A tyrosine, set beside an arginine in a helix, marked the site studied here on a RidA family protein from Deminuibacter soli. A 92-residue minibinder was varied in rounds, each built on the running best. All structures and binding effects were predicted in silico, and none was measured.

Target sequence: MVYQVENGKITEYWVQTDRLGLEEQLKHNQQAAAVKTGGKAPYTAAVAANGLLYVSGQIGTDAGGNLVNTSFEVEAQQVMQNLGNVLQTHGLAYNNLVNVTIYLTSMQQYAAINEVYSRYFTGAFPARVCIAVQELPKQARVEIAAVAALQAVK

Starting binder: SLRVRIYIYNESGLNIDEFVEYAEREIIELAEELGEDVDIVLIVTLYGKKMDVVIIVNGESFIFDFKVDSEEEIIRKFREAIREVRRKLRSR

Predicted structure:
């Protein structure tokens, strides 16, 4: 058994309620469906086609839409969790991912994103690209877009 | 074969030594209940008054978001998460 505990230079963060569980997930799912039917944003959260699920880029926002950025690691974990939530609403998990695109605002975070990212996989990793870009929405430091197979990947 | 990985990230400012011991024990018990060929990953992120829990069991993920104000609440909410994982795995 291996586990790690790491403390950054700590600032406090406000925690969402357990209501973030059921009520916020239901509201989030309804909003995603509305976006697919032509809501005001010019993209949908996820689109299924040809046996694949195409997942829009996720940034590290909480259910209230606020960026979770006390440290890069916490922000990256929020991104992975948001990706996982989208997959879960489609009956999928991280091991269904076949392609991942990671956008960073600095390659100095490459080792850190690899540590966080790798924790979510129990088998083979998906194909991946990781690149640095000038800016991301909401001044995020990391964004992840992905494609998942609708059938289980062995 | 058995593989258990536990990652706990603590930016809450709380002492969580009791929780770490509790989580280790609970994950090992869950692994033993599942028998042979088990792969479990636990990822806990504590920041501010928020606890995010991701449990991955043989590639299936279970994701929980909690509000917590103390180590006692962290342990209680984690127990709720483990109960839900057990419930979902047994319904298969």

The starting binder laid a four-stranded sheet across the target's helices. Its I43, V54 and I56 gathered around target Y120, while Y9, E11 and Y47 surrounded target V74.

Round 1 introduced L14Y/D52N/G59S. Binder L14 had no lasting contact, D52 rested against target Q81, and G59 grazed target A93, N95 and T122. The variant outperformed the starting design in silico and became the running best. N52 stayed against Q81, Y14 and S59 contributed little contact, and the binder repositioned, its N58 gaining a backbone hydrogen bond with T122. A neutral amide may suit this glutamine-rich surface, although no substitution was isolated.

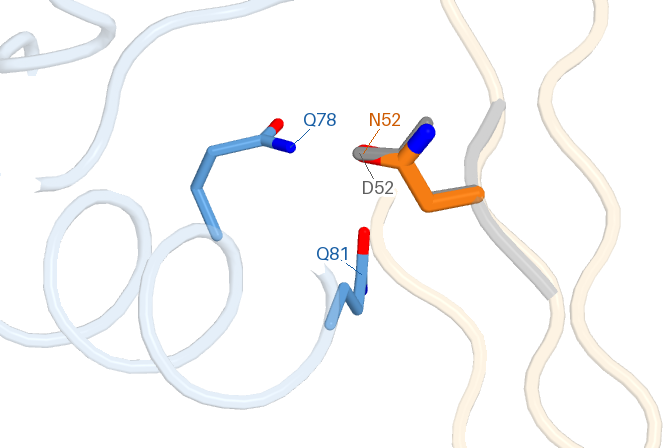
D52N near target Q78 and Q81, with the old binder laid onto the new pose (old side chain gray, new orange, target residues blue). Dashes in these pictures mark polar contacts in a single prediction; some don't hold up in repeat predictions, and the text doesn't count them.

Round 2 tested I63L in the fourth strand, where isoleucine lay against target G84 and N85. Leucine outperformed it and was retained. L63 also reached target Q81 and Q88, with a backbone hydrogen bond to the latter, and binder N52 now hydrogen-bonded to target Q78. Branching farther from the backbone probably let leucine cover more of the helix around the glycine.

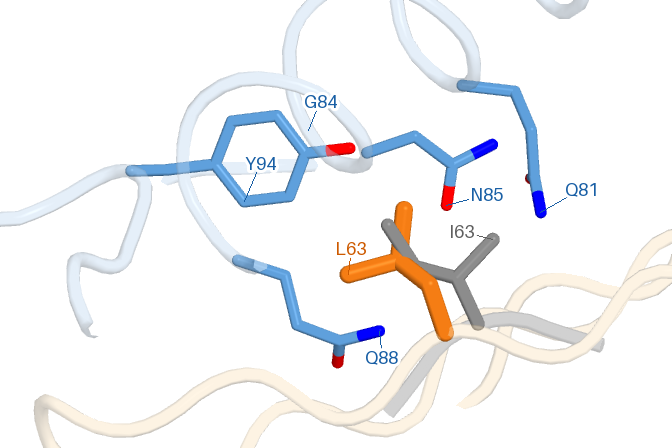
I63L with target Q81, G84, N85, Q88 and Y94.

In round 3, V4G replaced a first-strand valine that met target V5 through both packing and a backbone hydrogen bond. It underperformed the running best. G4 only brushed V5, suggesting that a flexible residue without a side chain supported this strand pairing poorly.

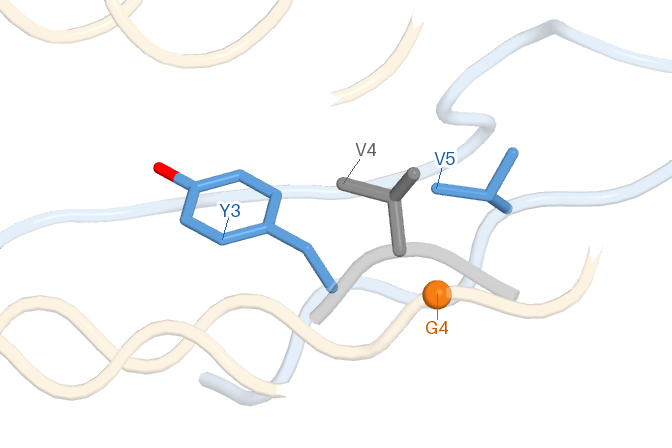
V4G with target Y3 and V5.

Round 4 combined N10Y/D39N/F62S. Binder N10 paired through its backbone with target Q16 and D18 and touched T17, D39 leaned on target T122, and F62 skimmed target Q88. The combination underperformed by a wide margin. No reliable complex was predicted, so a disturbed strand pairing could not be distinguished from other causes.

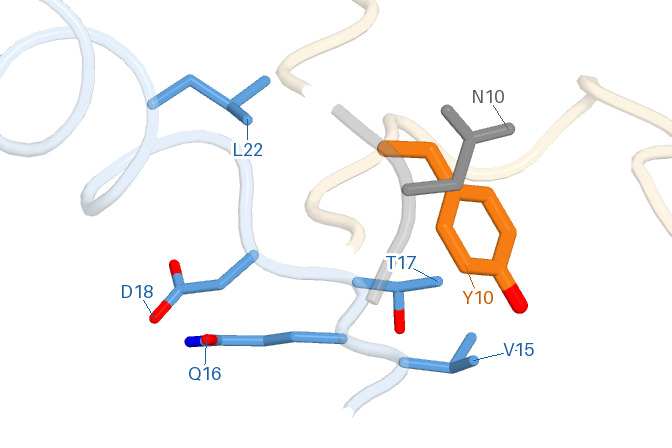
N10Y with target V15, Q16, T17, D18 and L22.

Round 5 made I28V at a first-helix position with no persistent target contact. Performance was essentially unchanged, and the running best stood. V28 likewise stayed clear of the target, which probably explains the tolerance, although binder I6 and E24 lost contact with target Y3.

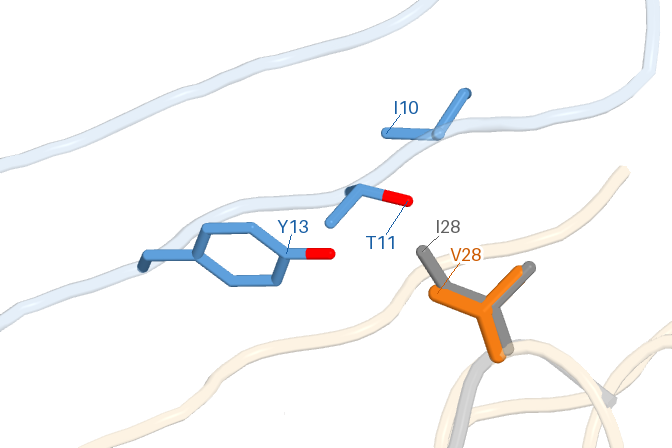
I28V with target I10, T11 and Y13.

V4I/E11K/D65S followed in round 6. Binder V4 paired with target V5, and D65 hydrogen-bonded to target Q81 and N85. Binder E11 hydrogen-bonded to target T70 and S71 and touched V74 and the like-charged D18. This variant greatly underperformed in silico, and its placement was uncertain. Lysine might have complemented D18, but losing the carboxylates that accepted hydrogen bonds plausibly cost more.

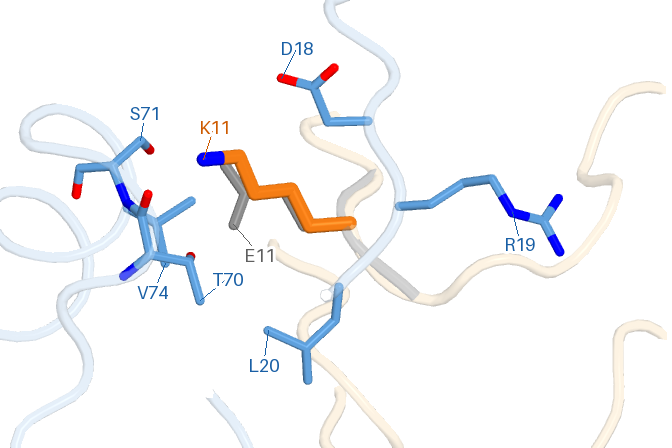
E11K, laid onto the earlier pose, with target D18, R19, L20, T70, S71 and V74.

Round 7 applied N10Y/E11F/S61T, altering the binder residues that paired with target Q16 and D18, bonded to T70 and S71, and lay against A93 and Y94, respectively. Again the variant underperformed severely, with no dependable binding mode. Phenylalanine cannot reproduce glutamate's hydrogen bonds, but N10Y, shared with round 4, was also a suspect.

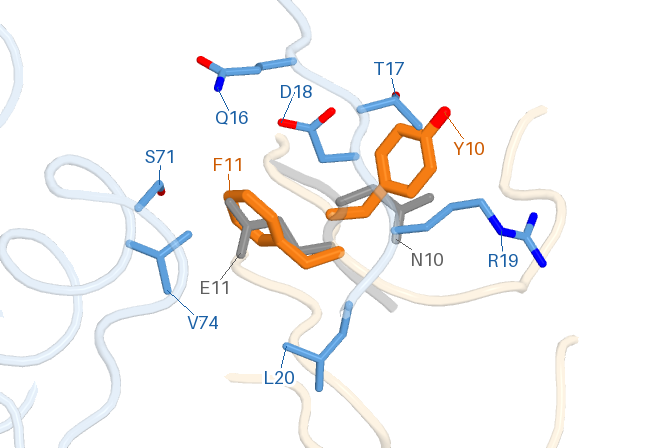
E11F and N10Y, laid onto the earlier pose, with target Q16 to L20, S71 and V74.

Round 8 examined S59E in a binder loop that lightly touched target A93, N95 and T122. The two designs performed about equally, and serine was kept. E59 made the same glancing contacts, consistent with a peripheral position able to accommodate a charge.

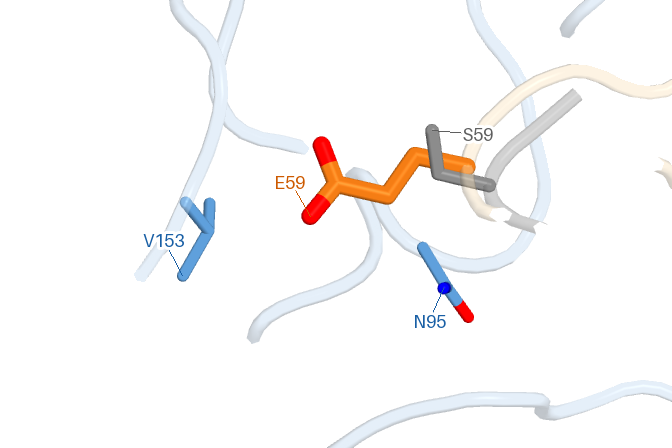
S59E with target N95 and V153.

With V4F, round 9 returned to the valine paired with target V5. Phenylalanine underperformed. It found no stable contact, while binder I6 lost its pairing with target Y3 and binder Y7 left target V2. Together with glycine's result, this suggested that the position suited a moderately sized, strand-favoring side chain.

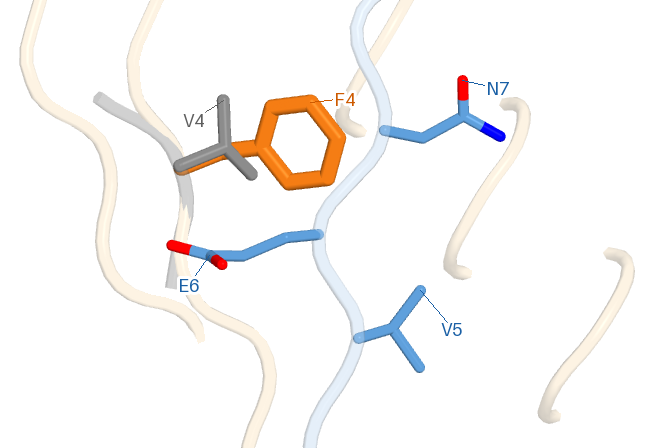
V4F with target V5, E6 and N7, the old binder laid onto the new pose.

Round 10 introduced D39S in the second strand, where aspartate rested on target T122. The substitution underperformed the running best. Serine scarcely reached T122 and was probably too short to preserve this edge of the interface.

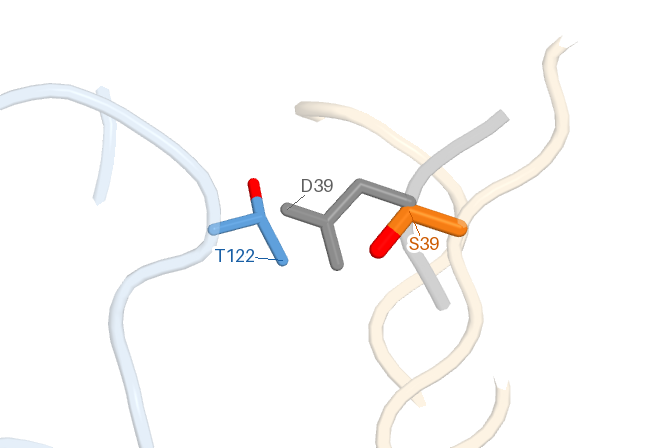
D39S with target T122.

In round 11, Y47S replaced a tyrosine that covered target V68 and V74 and hydrogen-bonded to Q78. The resulting design underperformed. S47 only grazed V68, T70 and V74, and the binder moved. Tyrosine apparently served two purposes, shielding the valines with its ring while reaching a polar partner.

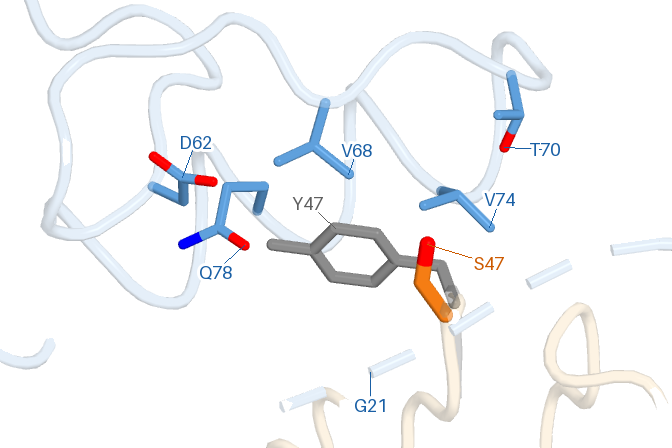
Y47S with target G21, D62, V68, T70, V74 and Q78.

Round 12 tested Y9K. The binder tyrosine lay against target W14, Q16, E73 and V74 and hydrogen-bonded to S71. Lysine outperformed it in silico and entered the running best. K9 kept those packing partners, traded the S71 bond for one to Q16, and formed a salt bridge with E73. Binder V20 and I28 also gained contact with target V15 and I10. Relief from the bulky ring, the complementary charge, or both may have helped.

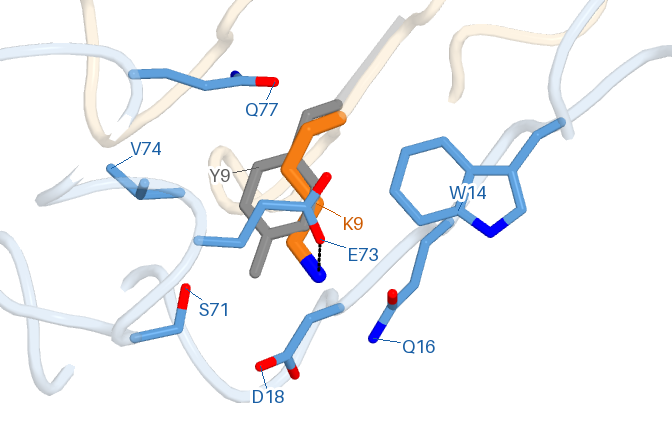
Y9K with target W14, Q16, D18, S71, E73, V74 and Q77.

Round 13 made V54Y in the third strand, where valine sat against target Y120. The variant underperformed substantially. Y54 added contact with target Q81 and a hydrogen bond to Y94, but the binder was displaced, and its V4, I6 and K9 lost packing against target V5, Y3 and V74. The ring was probably too large for this central position, gaining local contacts at the expense of the overall fit.

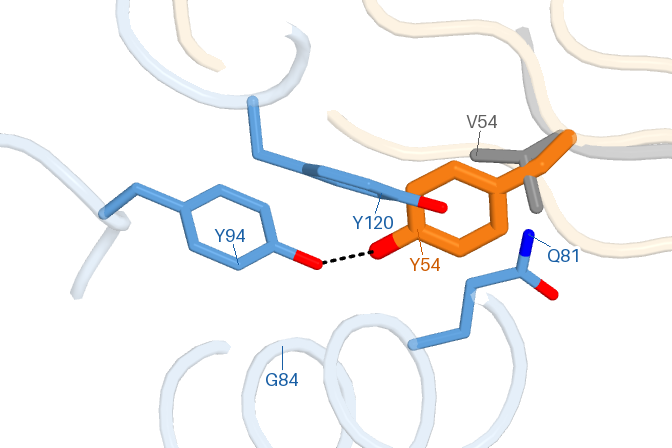
V54Y with target Q81, G84, Y94 and Y120, the old binder laid onto the new pose.

Round 14 brought together L2K/I43L/S59A. Binder L2 shared a backbone hydrogen bond with target N7, I43 lay on target R119 and Y120, and S59 touched target N95. The set underperformed the running best. L43 kept both partners, whereas K2 lost the N7 bond and A59 made only faint contacts. Fraying of the first strand was one possible cause, but the effects could not be separated.

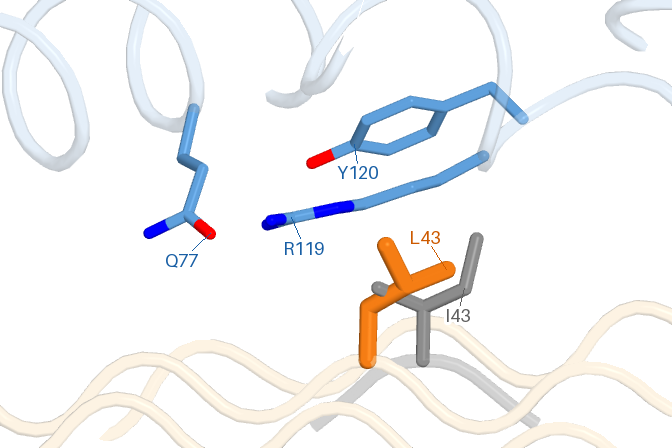
I43L with target Q77, R119 and Y120.

R3H, in round 15, changed a binder arginine that brushed target Q4 and V5. It roughly matched the running best and was not adopted. H3 made no lasting contact, and the arginine had apparently contributed little. A few other contacts with the target's N-terminal region lapsed without evident cost.

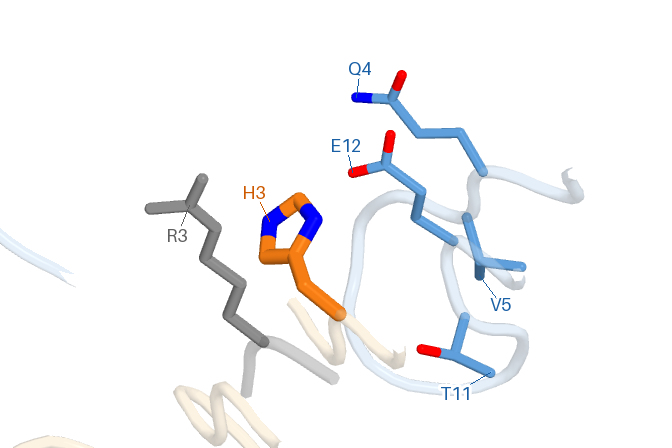
R3H with target Q4, V5, T11 and E12.

Round 16 combined N52R/N58I/F64I. Binder N52 hydrogen-bonded to target Q78 and touched Q81, while N58 and F64 made backbone hydrogen bonds with target T122 and Q81, respectively. The variant underperformed markedly and could not be placed reliably. Arginine may have crowded the glutamines, or the isoleucines may have disturbed the binder's local structure.

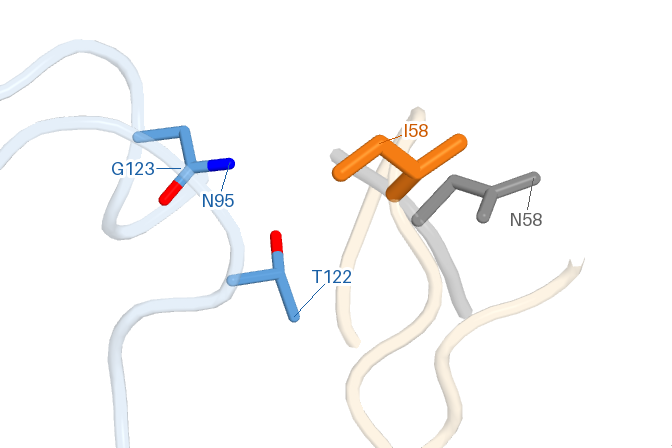
N58I, laid onto the earlier pose, with target N95, T122 and G123.

Round 17 introduced K9P/V20S/K50S. Binder K9 contacted target W14, Q16, E73 and V74, with a salt bridge to E73. Binder V20 lay on target Y13 and V15, and K50 formed a salt bridge with target D62. The variant outperformed the running best in silico and replaced it. P9 nestled against E73, V74 and Q77, while neither serine held a contact. The binder resettled, giving up contacts with target Y3, V5 and Q16. Its E11 gained a bond to the backbone of target S71, I43 reached Q77, and V53 made a backbone hydrogen bond with Q81. Closer seating on the helix may have outweighed both lost salt bridges, though no single substitution could be credited.

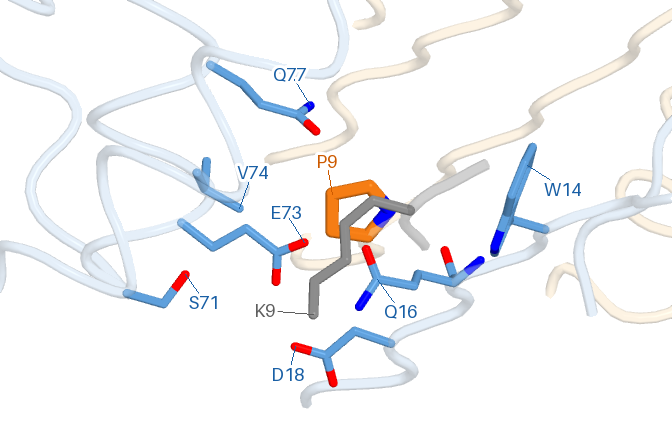
K9P with target W14, Q16, D18, S71, E73, V74 and Q77.

This design, carrying Y9P/L14Y/V20S/K50S/D52N/G59S/I63L, was the best overall. It far outperformed the starting binder in silico, and its interface was predicted with confidence.

Final binder: SLRVRIYIPNESGYNIDEFSEYAEREIIELAEELGEDVDIVLIVTLYGKSMNVVIIVNSESFLFDFKVDSEEEIIRKFREAIREVRRKLRSR

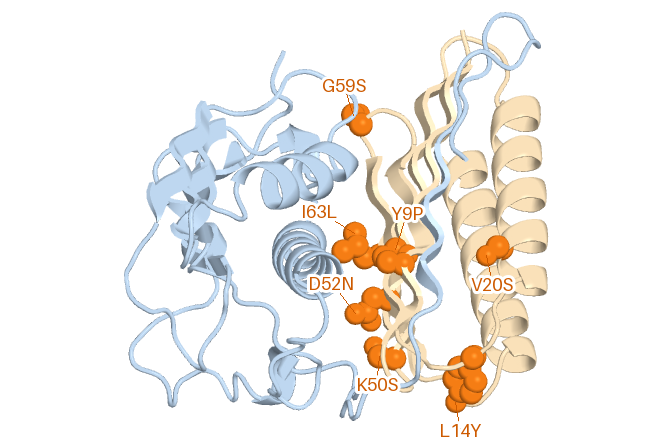
The final complex, with the target pale blue, the binder pale orange and side chains differing from the start as orange spheres.

Overall, the predictions favored a sheet seated closely on the target's helices. Aliphatic binder residues I43, V54 and I56 surrounded target Y120, and leucine at 63 suited the surface around target G84. Binder Y47 covered target V68 and V74, and D39 reached target T122. The best design also placed hydrogen-bonding side chains against polar target residues: E11 at T70 and S71, T45 at Q77, N52 at Q78, and D65 at Q81 and N85. Beside target E73 and V74, position 9 fared better with lysine than tyrosine and accepted proline in combination, so a salt bridge appeared optional. The predictions disfavored an aromatic ring at 54, serine at 39 or 47, and glycine or phenylalanine at 4. Replacing N10 or E11 also looked risky, although both were changed only alongside other residues.